User: The target is an archaeal HicB family antitoxin from a type II toxin-antitoxin system: MVRCIYAYTVEKLYDNYIVYFPDVNGCEAIIPSKFDILGVASTILGDHLSYLLKSNTQIPNPKYKPRPKTLDNIVDITFD

The starting binder is a nanobody, numbered sequentially along its chain: EVQLVESGGGLVQAGGSLRLSCVASGITISNKYMAWYRQPPGNERDWVATIYKDETYDADSVKGRFTVSRDNAKNTLYLQMNSLEPEDTATYYCWDGGRQIWGQGTLVTVSS

Predicted structure:
């Protein structure tokens, strides 16, 4: 039904990555470097957006674009 | 409203065991990305262990000693801590990754 694409940024801190969604206030995680960062980020974002919808909170507009030659990436979420 | 409440912390001698509980209310945690973190006195909050669906992942510092599990019927996340060391002394927090919700924490003190 609705397709949303949000970028996340990655900062390395020792053996962990700090993942942050610039367009989704308060949506961030510390993800150990052994994990599939994209998979975990996708799960966290999907659950967060579903929680916002359930709470009748407005879904934020994506504006941020991943920077080239960084660990920035996107999450593609489709809702019904 | 949505809450995560940790319990089971306390004082334990090195080599001992504790089982922490995190009871969720207002949300269902089955199959969700949930984690335990800990904050040693005067230090940053560190990742301890994660559960997602049926898979668990542990930090190297606790590998083989701590086991995270979930009881869907009780909507409760557990952390079984064995072979405790003084370095495990910290406030332990339950975390729901999707909703970005933290519990209040439970203090674990391991004496030598």
């Amino acid at each position: 039904m609705v397709r949303c694409i949000y970028a996340y940024t990655v900062e390395k801190l020792y053996d962990n990555y700090i993942v942050y969604f610039p367009d989704v206030n308060g949506c961030e995680a510390i993800i150990p470097s052994k994990f599939d960062i994209l998979g975990v980020a996708s799960t966290i974002l999907g659950d967060h957006l579903s929680y916002l919808l359930k709470s009748n909170t407005q879904i934020p507009n994506p504006k941020y674009k991943p920077r080239p030659k960084t660990l920035d990436n996107i999450v593609d979420i489709t809702f019904d | 409203e949505v809450q995560l409440v940790e319990s089971g912390g306390g004082l334990v001698q090195a080599g001992g065991s504790l089982r922490l509980s995190c009871v969720a209310s207002g949300i269902t945690i089955s199959n969700k990305y949930m984690a335990w973190y800990r904050q040693p006195p005067g230090n940053e909050r560190d990742w301890v262990a994660t559960i997602y669906k049926d898979e668990t992942y542990d930090a190297d510092s606790v590998k083989g000693r701590f086991t995270v599990s979930r009881d869907n019927a009780k909507n409760t996340l557990y952390l079984q801590m064995n072979s405790l060391e003084p370095e495990d002394t910290a406030t332990y927090y339950c975390w729901d990754g999707g909703r970005q919700i933290w519990g209040q924490g439970t203090l674990v003190t391991v004496s030598s």

Where does it sit?

Model: The site spans the target's helical stretch from G39 to K54, strand residues E28 to P32, and loop residues including F35. All structures and changes in binding here are computed, not measured.

User: In the first trial, does Y33→S gain or lose affinity?

Model: It loses predicted affinity. In CDR1, the binder's Y33 packs against target F35, V40 and I44, and with serine no reliable pose emerges. Serine is probably too small to cover this hydrophobic patch.

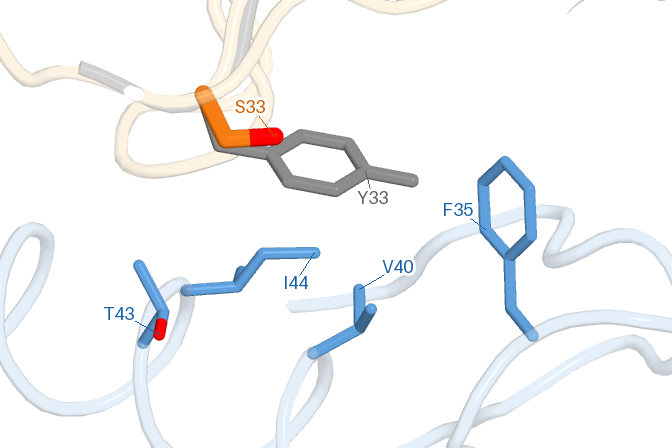
Y33→S overlaid on the earlier pose near target F35, V40 and I44, with the old side chain gray, the new one orange and target residues blue. The close-ups each come from a single predicted structure, whose polar contacts are dashed; the description keeps to bonds found in a majority of the models.

User: How does G98→L affect recognition?

Model: Predicted recognition suffers. The binder's G98, in CDR3, hydrogen-bonds through its backbone to target H48, while the leucine variant cannot be placed confidently. Such a close approach may leave no room for a side chain.

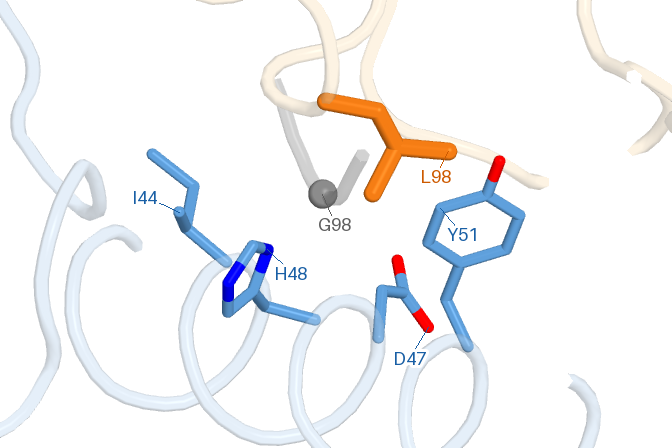
G98→L overlaid on the earlier pose near target D47, H48 and Y51.

User: Is Y57→R beneficial?

Model: Yes, greatly so in the prediction. The CDR2 tyrosine only grazes target F35, whereas arginine lies against P32, K34 and F35. Its long, flexible chain seems to follow this loop better. This variant becomes the parent, the design that further substitutions build on.

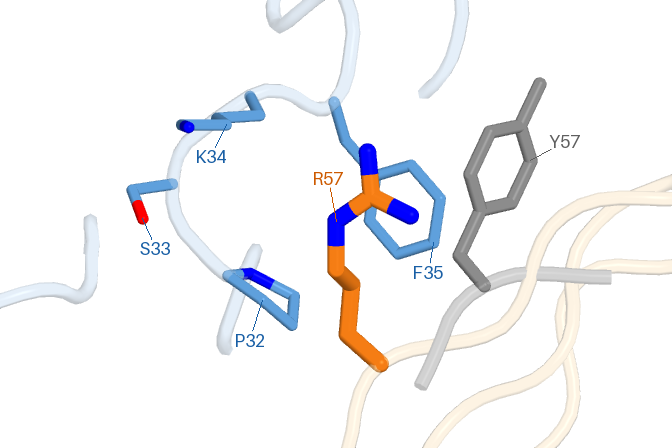
Y57→R beside target P32, K34 and F35.

User: Would you keep or drop K32→Y, E55→M, G97→M and R99→N together?

Model: Drop them; predicted binding falls sharply. In the parent, K32 forms a salt bridge with target D47, E55 rests on target F35, G97 brushes target I44, and R99 packs on target Y51. The variant has no dependable pose, and no single substitution can be blamed.

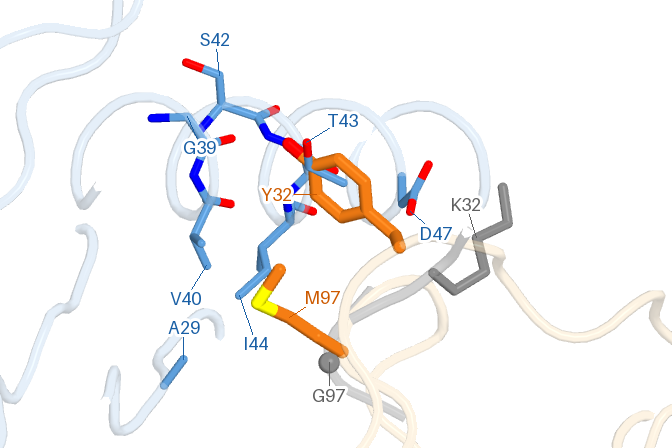
G97→M and K32→Y overlaid on the earlier pose near target T43, I44 and D47.

User: Which way do Y52→W, R57→D, D58→S and Q100→K move binding?

Model: Steeply downward, as modelled. W52 keeps the tyrosine's hydrogen bond to target T43, D57 touches the same loop as arginine, and position 58 makes no lasting contact either way. K100 loses glutamine's hydrogen bond to the target's E28 backbone and its packing on C27 and H48. That loss may matter, as may the charge reversal at binder position 57, but their effects cannot be separated.

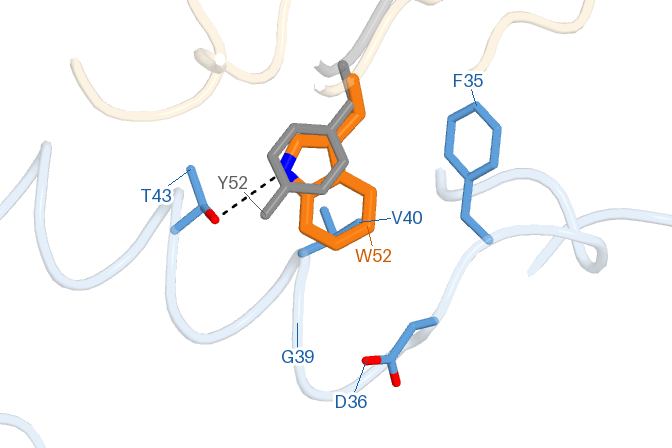
Y52→W beside target F35, D36, V40 and T43.

User: Would ordering K32→H give me a better binder?

Model: No, a much worse one is predicted. The binder's K32 pairs with target D47, and histidine yields no trustworthy pose. A rigid, mostly neutral ring may fit badly here while offering no charge to compensate.

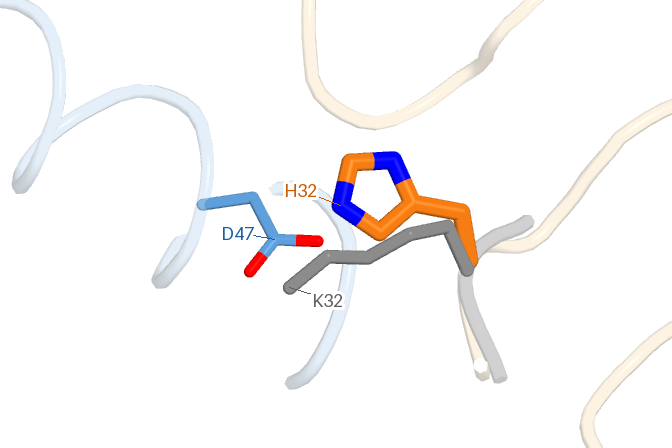
K32→H beside target D47.

User: Does Y52→F gain or lose affinity against the parent?

Model: It loses computed affinity. This CDR2 ring still packs on target F35, V40 and T43, but the hydrogen bonds to T43 and the G39 backbone vanish with the hydroxyl. The position appears to want a polar group as well as a ring.

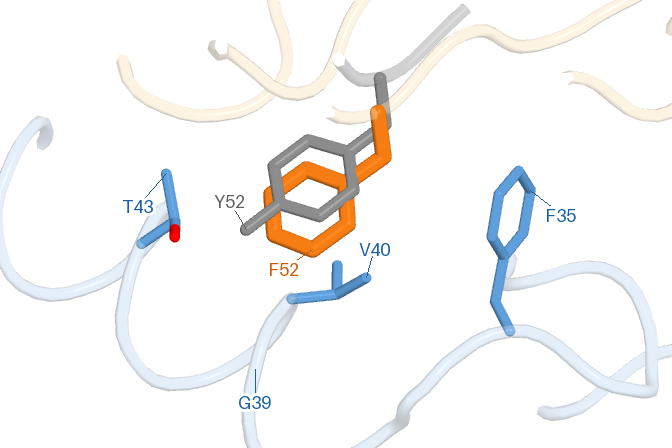
Y52→F beside target F35, G39, V40 and T43.

User: What do Y33→R, Y52→R, G98→I and Q100→N do to recognition?

Model: Predicted recognition suffers badly, and no convincing pose remains. The parent's two tyrosines cover target F35 and V40, while its G98 and Q100 hydrogen-bond to target H48 and E28. Charges on a hydrophobic patch are plausibly costly, though any of the four could contribute.

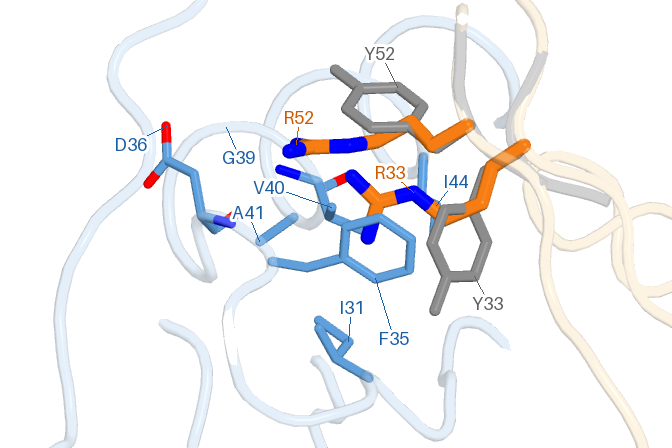
Y33→R and Y52→R overlaid on the earlier pose near target F35, V40 and I44.

User: Is Y52→W beneficial on its own?

Model: Yes, predicted binding improves, making this the parent. Tryptophan gives up the hydrogen bond to the target's G39 backbone but keeps one to T43, and packs on F35, D36, G39 and V40. It probably succeeds by pairing a broader ring with a hydrogen-bond donor. Elsewhere, binder R57 gains a bond to the target's S33 backbone, and binder I101 reaches target Y51.

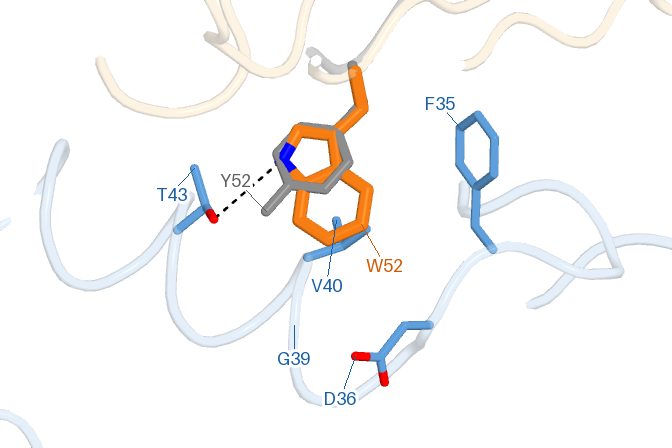
Y52→W beside target F35, D36, G39, V40 and T43.

User: Keep or drop Y33→N, R57→D, R99→K and I101→V?

Model: Drop them; modelled binding is far weaker, with no settled pose. The set alters the binder's ring on the hydrophobic patch, its arginine along target P32 and F35, and two residues on target Y51. One of those, R99, also forms a salt bridge with target D47. Which change matters most is unresolved.

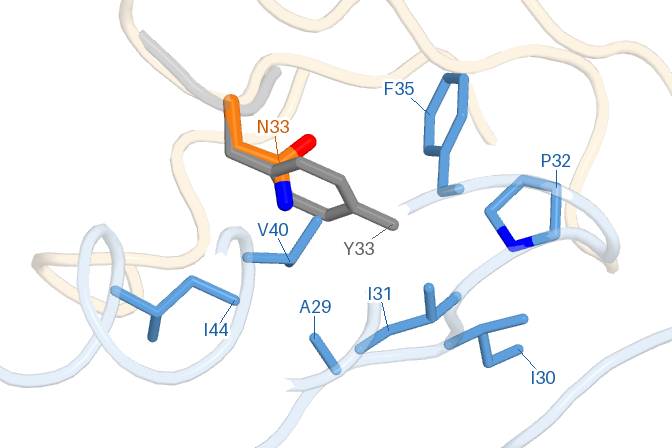
Y33→N overlaid on the earlier pose near target I30, F35, V40 and I44.

User: In what direction does the binder's G26→D move binding?

Model: Neither way; predicted binding stays about level. Neither glycine nor aspartate at this CDR1 position touches the target consistently, which may explain the indifference. The parent stands.

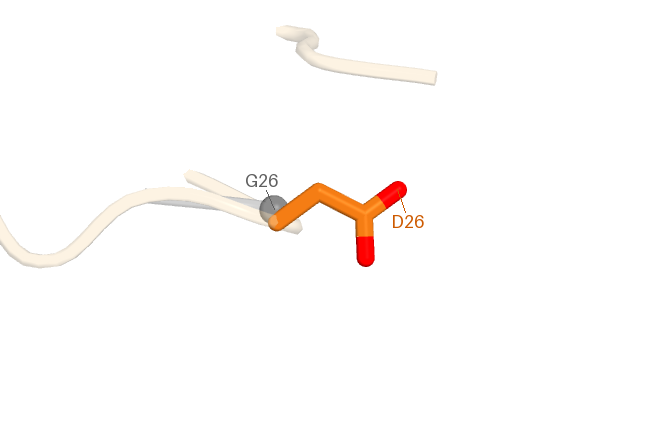
G26→D, with no target residue near enough to draw.

User: Would G26→D, K32→A, E55→Q and G97→Y together give me a better binder?

Model: Yes, a better one is predicted, and all four carry forward. D26 now makes a backbone hydrogen bond with target K54, and Q55 rests on target F35 as glutamate does. Y97 packs on target A29, where glycine only brushes I44. A32 gives up the salt bridge to target D47, so that bond is dispensable in this setting. Binder Y33 also extends onto target A29 and I31, while framework Y37 and W47 lose contacts. The added packing may explain the gain, but no substitution earns the credit alone.

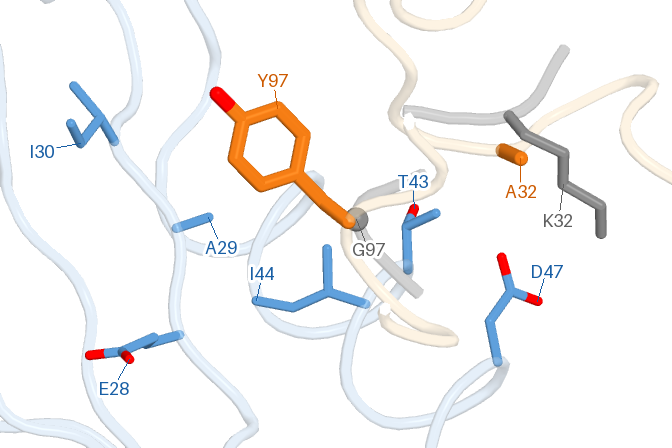
G97→Y and K32→A beside target A29, T43, I44 and D47.

User: Do A32→S, Y33→G, T50→Y and I101→V gain or lose affinity?

Model: They lose a great deal of predicted affinity, and the pose becomes uncertain. The parent's A32 and T50 hardly touch the target, and its I101 meets target Y51. Its Y33 spans target A29, I31, F35, V40 and I44, so removing that ring is the likeliest cause, though it is not isolated here.

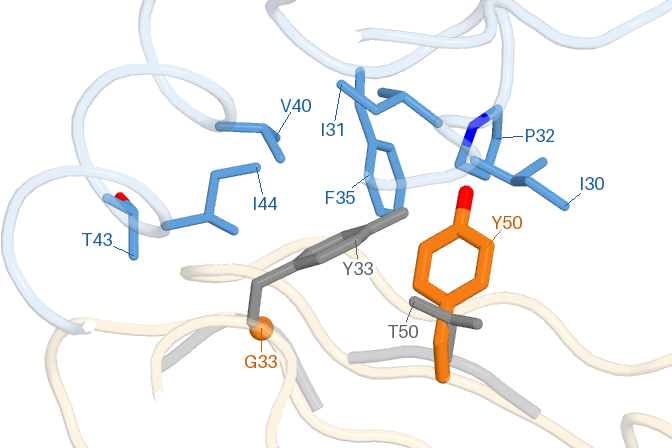
Y33→G and T50→Y overlaid on the earlier pose near target I31, F35, V40 and I44.

User: How does R99→H affect recognition?

Model: Recognition is predicted to suffer. Histidine still packs on target D47 and Y51, but the salt bridge to D47 goes, as does binder I101's contact with Y51. Arginine's reach and positive charge seem to suit this spot.

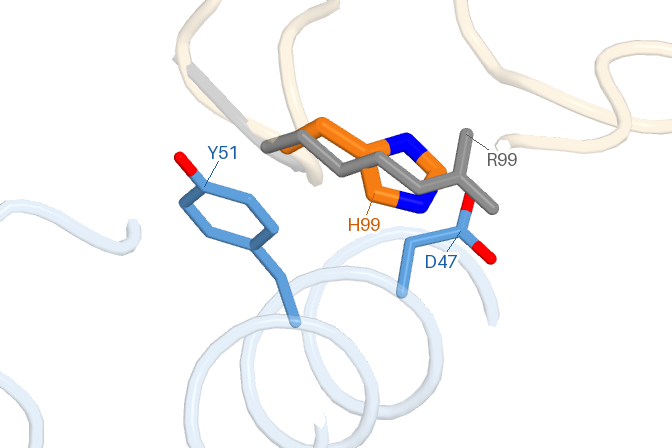
R99→H beside target D47 and Y51.

User: Are A32→L, Y33→F, T56→S and R99→Y beneficial?

Model: No, they are strongly detrimental in the prediction, leaving no credible pose. The parent's A32 and T56 make only glancing contact. F33 lacks the hydroxyl that can bond to the target's I30 backbone, and Y99 cannot form a salt bridge with target D47. Either loss could contribute, as could leucine's bulk.

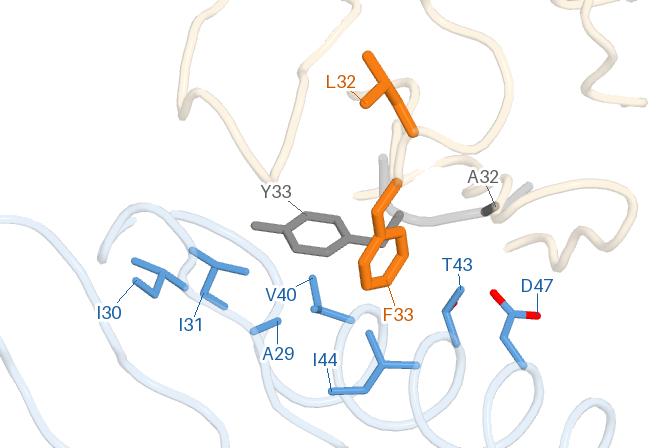
Y33→F and A32→L beside target I30, V40, I44 and D47.

User: Would you keep D26→S, A32→T, W52→H and Y97→L?

Model: Drop them; predicted binding is far worse, and the nanobody sits differently. S26 and T32 make no stable contact. Of the target residues that tryptophan covers, H52 retains only T43, while L97 lies on target V40 and T43 instead of A29. Shrinking two rings may unseat the binder, but the causes are entangled.

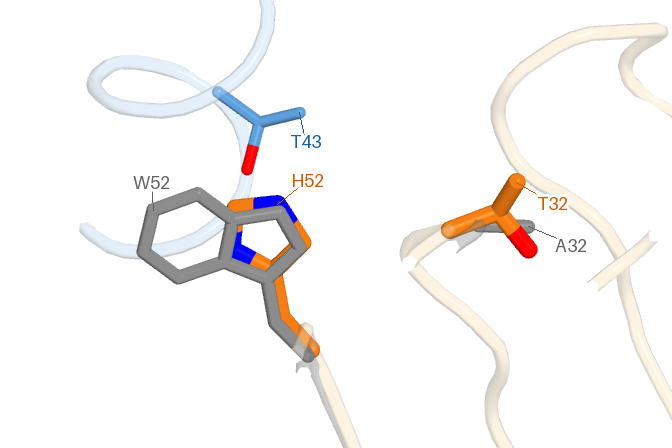
W52→H and A32→T near target T43, with the old binder overlaid on the new pose.

User: Which way do Y33→R, W52→V, Y97→F and G98→S move binding?

Model: Far downward, as computed, with no reliable placement. Both binder rings covering target F35 and V40 are gone, and the residues meeting target A29 and H48 change too. Losing those rings is a plausible cause, but the effect of F97 or S98 alone is unknown.

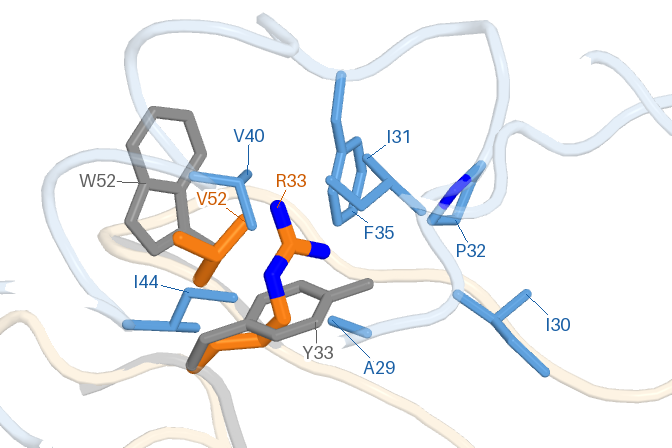
Y33→R and W52→V overlaid on the earlier pose near target I31, F35, V40 and I44.

User: Would G98→L on the present parent give me a better binder?

Model: No, a much worse one is expected. The binder's G98 still hydrogen-bonds through its backbone to target H48, and leucine again yields no confident pose. This supports the inference that space beside the helix is tight.

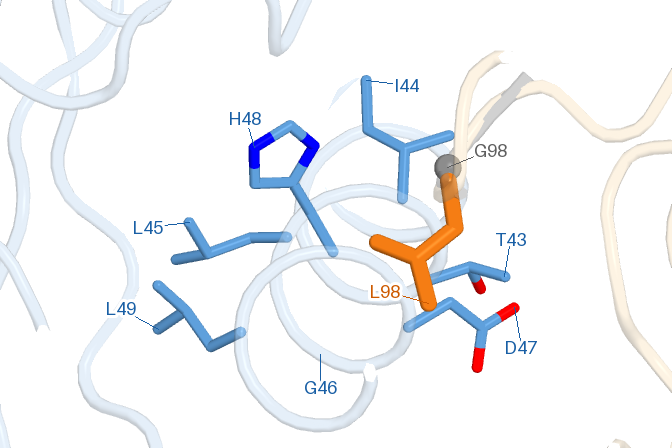
G98→L overlaid on the earlier pose near target I44, D47 and H48.

User: Which design is best overall?

Model: The one carrying G26→D, K32→A, Y52→W, E55→Q, Y57→R and G97→Y, which is predicted to bind far better than the start, with a confidently modelled interface: EVQLVESGGGLVQAGGSLRLSCVASDITISNAYMAWYRQPPGNERDWVATIWKDQTRDADSVKGRFTVSRDNAKNTLYLQMNSLEPEDTATYYCWDYGRQIWGQGTLVTVSS

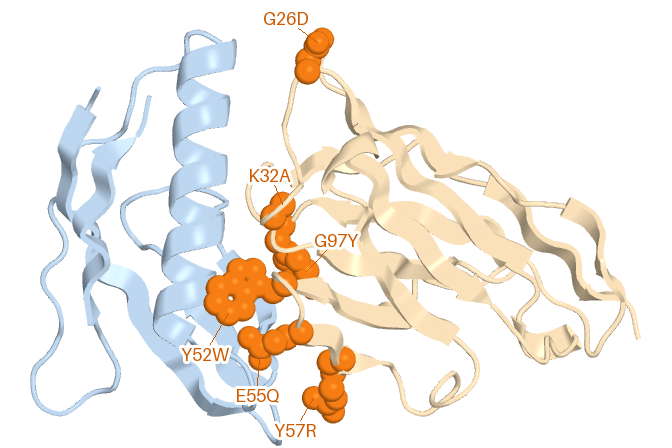
The final complex, with the target pale blue, the binder pale orange and side chains that differ from the start as orange spheres.

User: What does this target want from a binder?

Model: The predictions favor large aromatic side chains with hydrogen-bond donors over the target's F35 and V40 patch. Binder Y33 also reaches the target's I30 backbone, and binder W52 bonds to target T43. They favor arginine at binder position 57 beside target P32, glycine at 98 against target H48, and arginine at 99 on target D47 and Y51. The binder's D26, A32, Q55 and Y97 are supported only as a group.

They argue against shrinking the binder's Y33, removing the donor at 52, adding bulk at 98, or placing histidine at 32 or 99.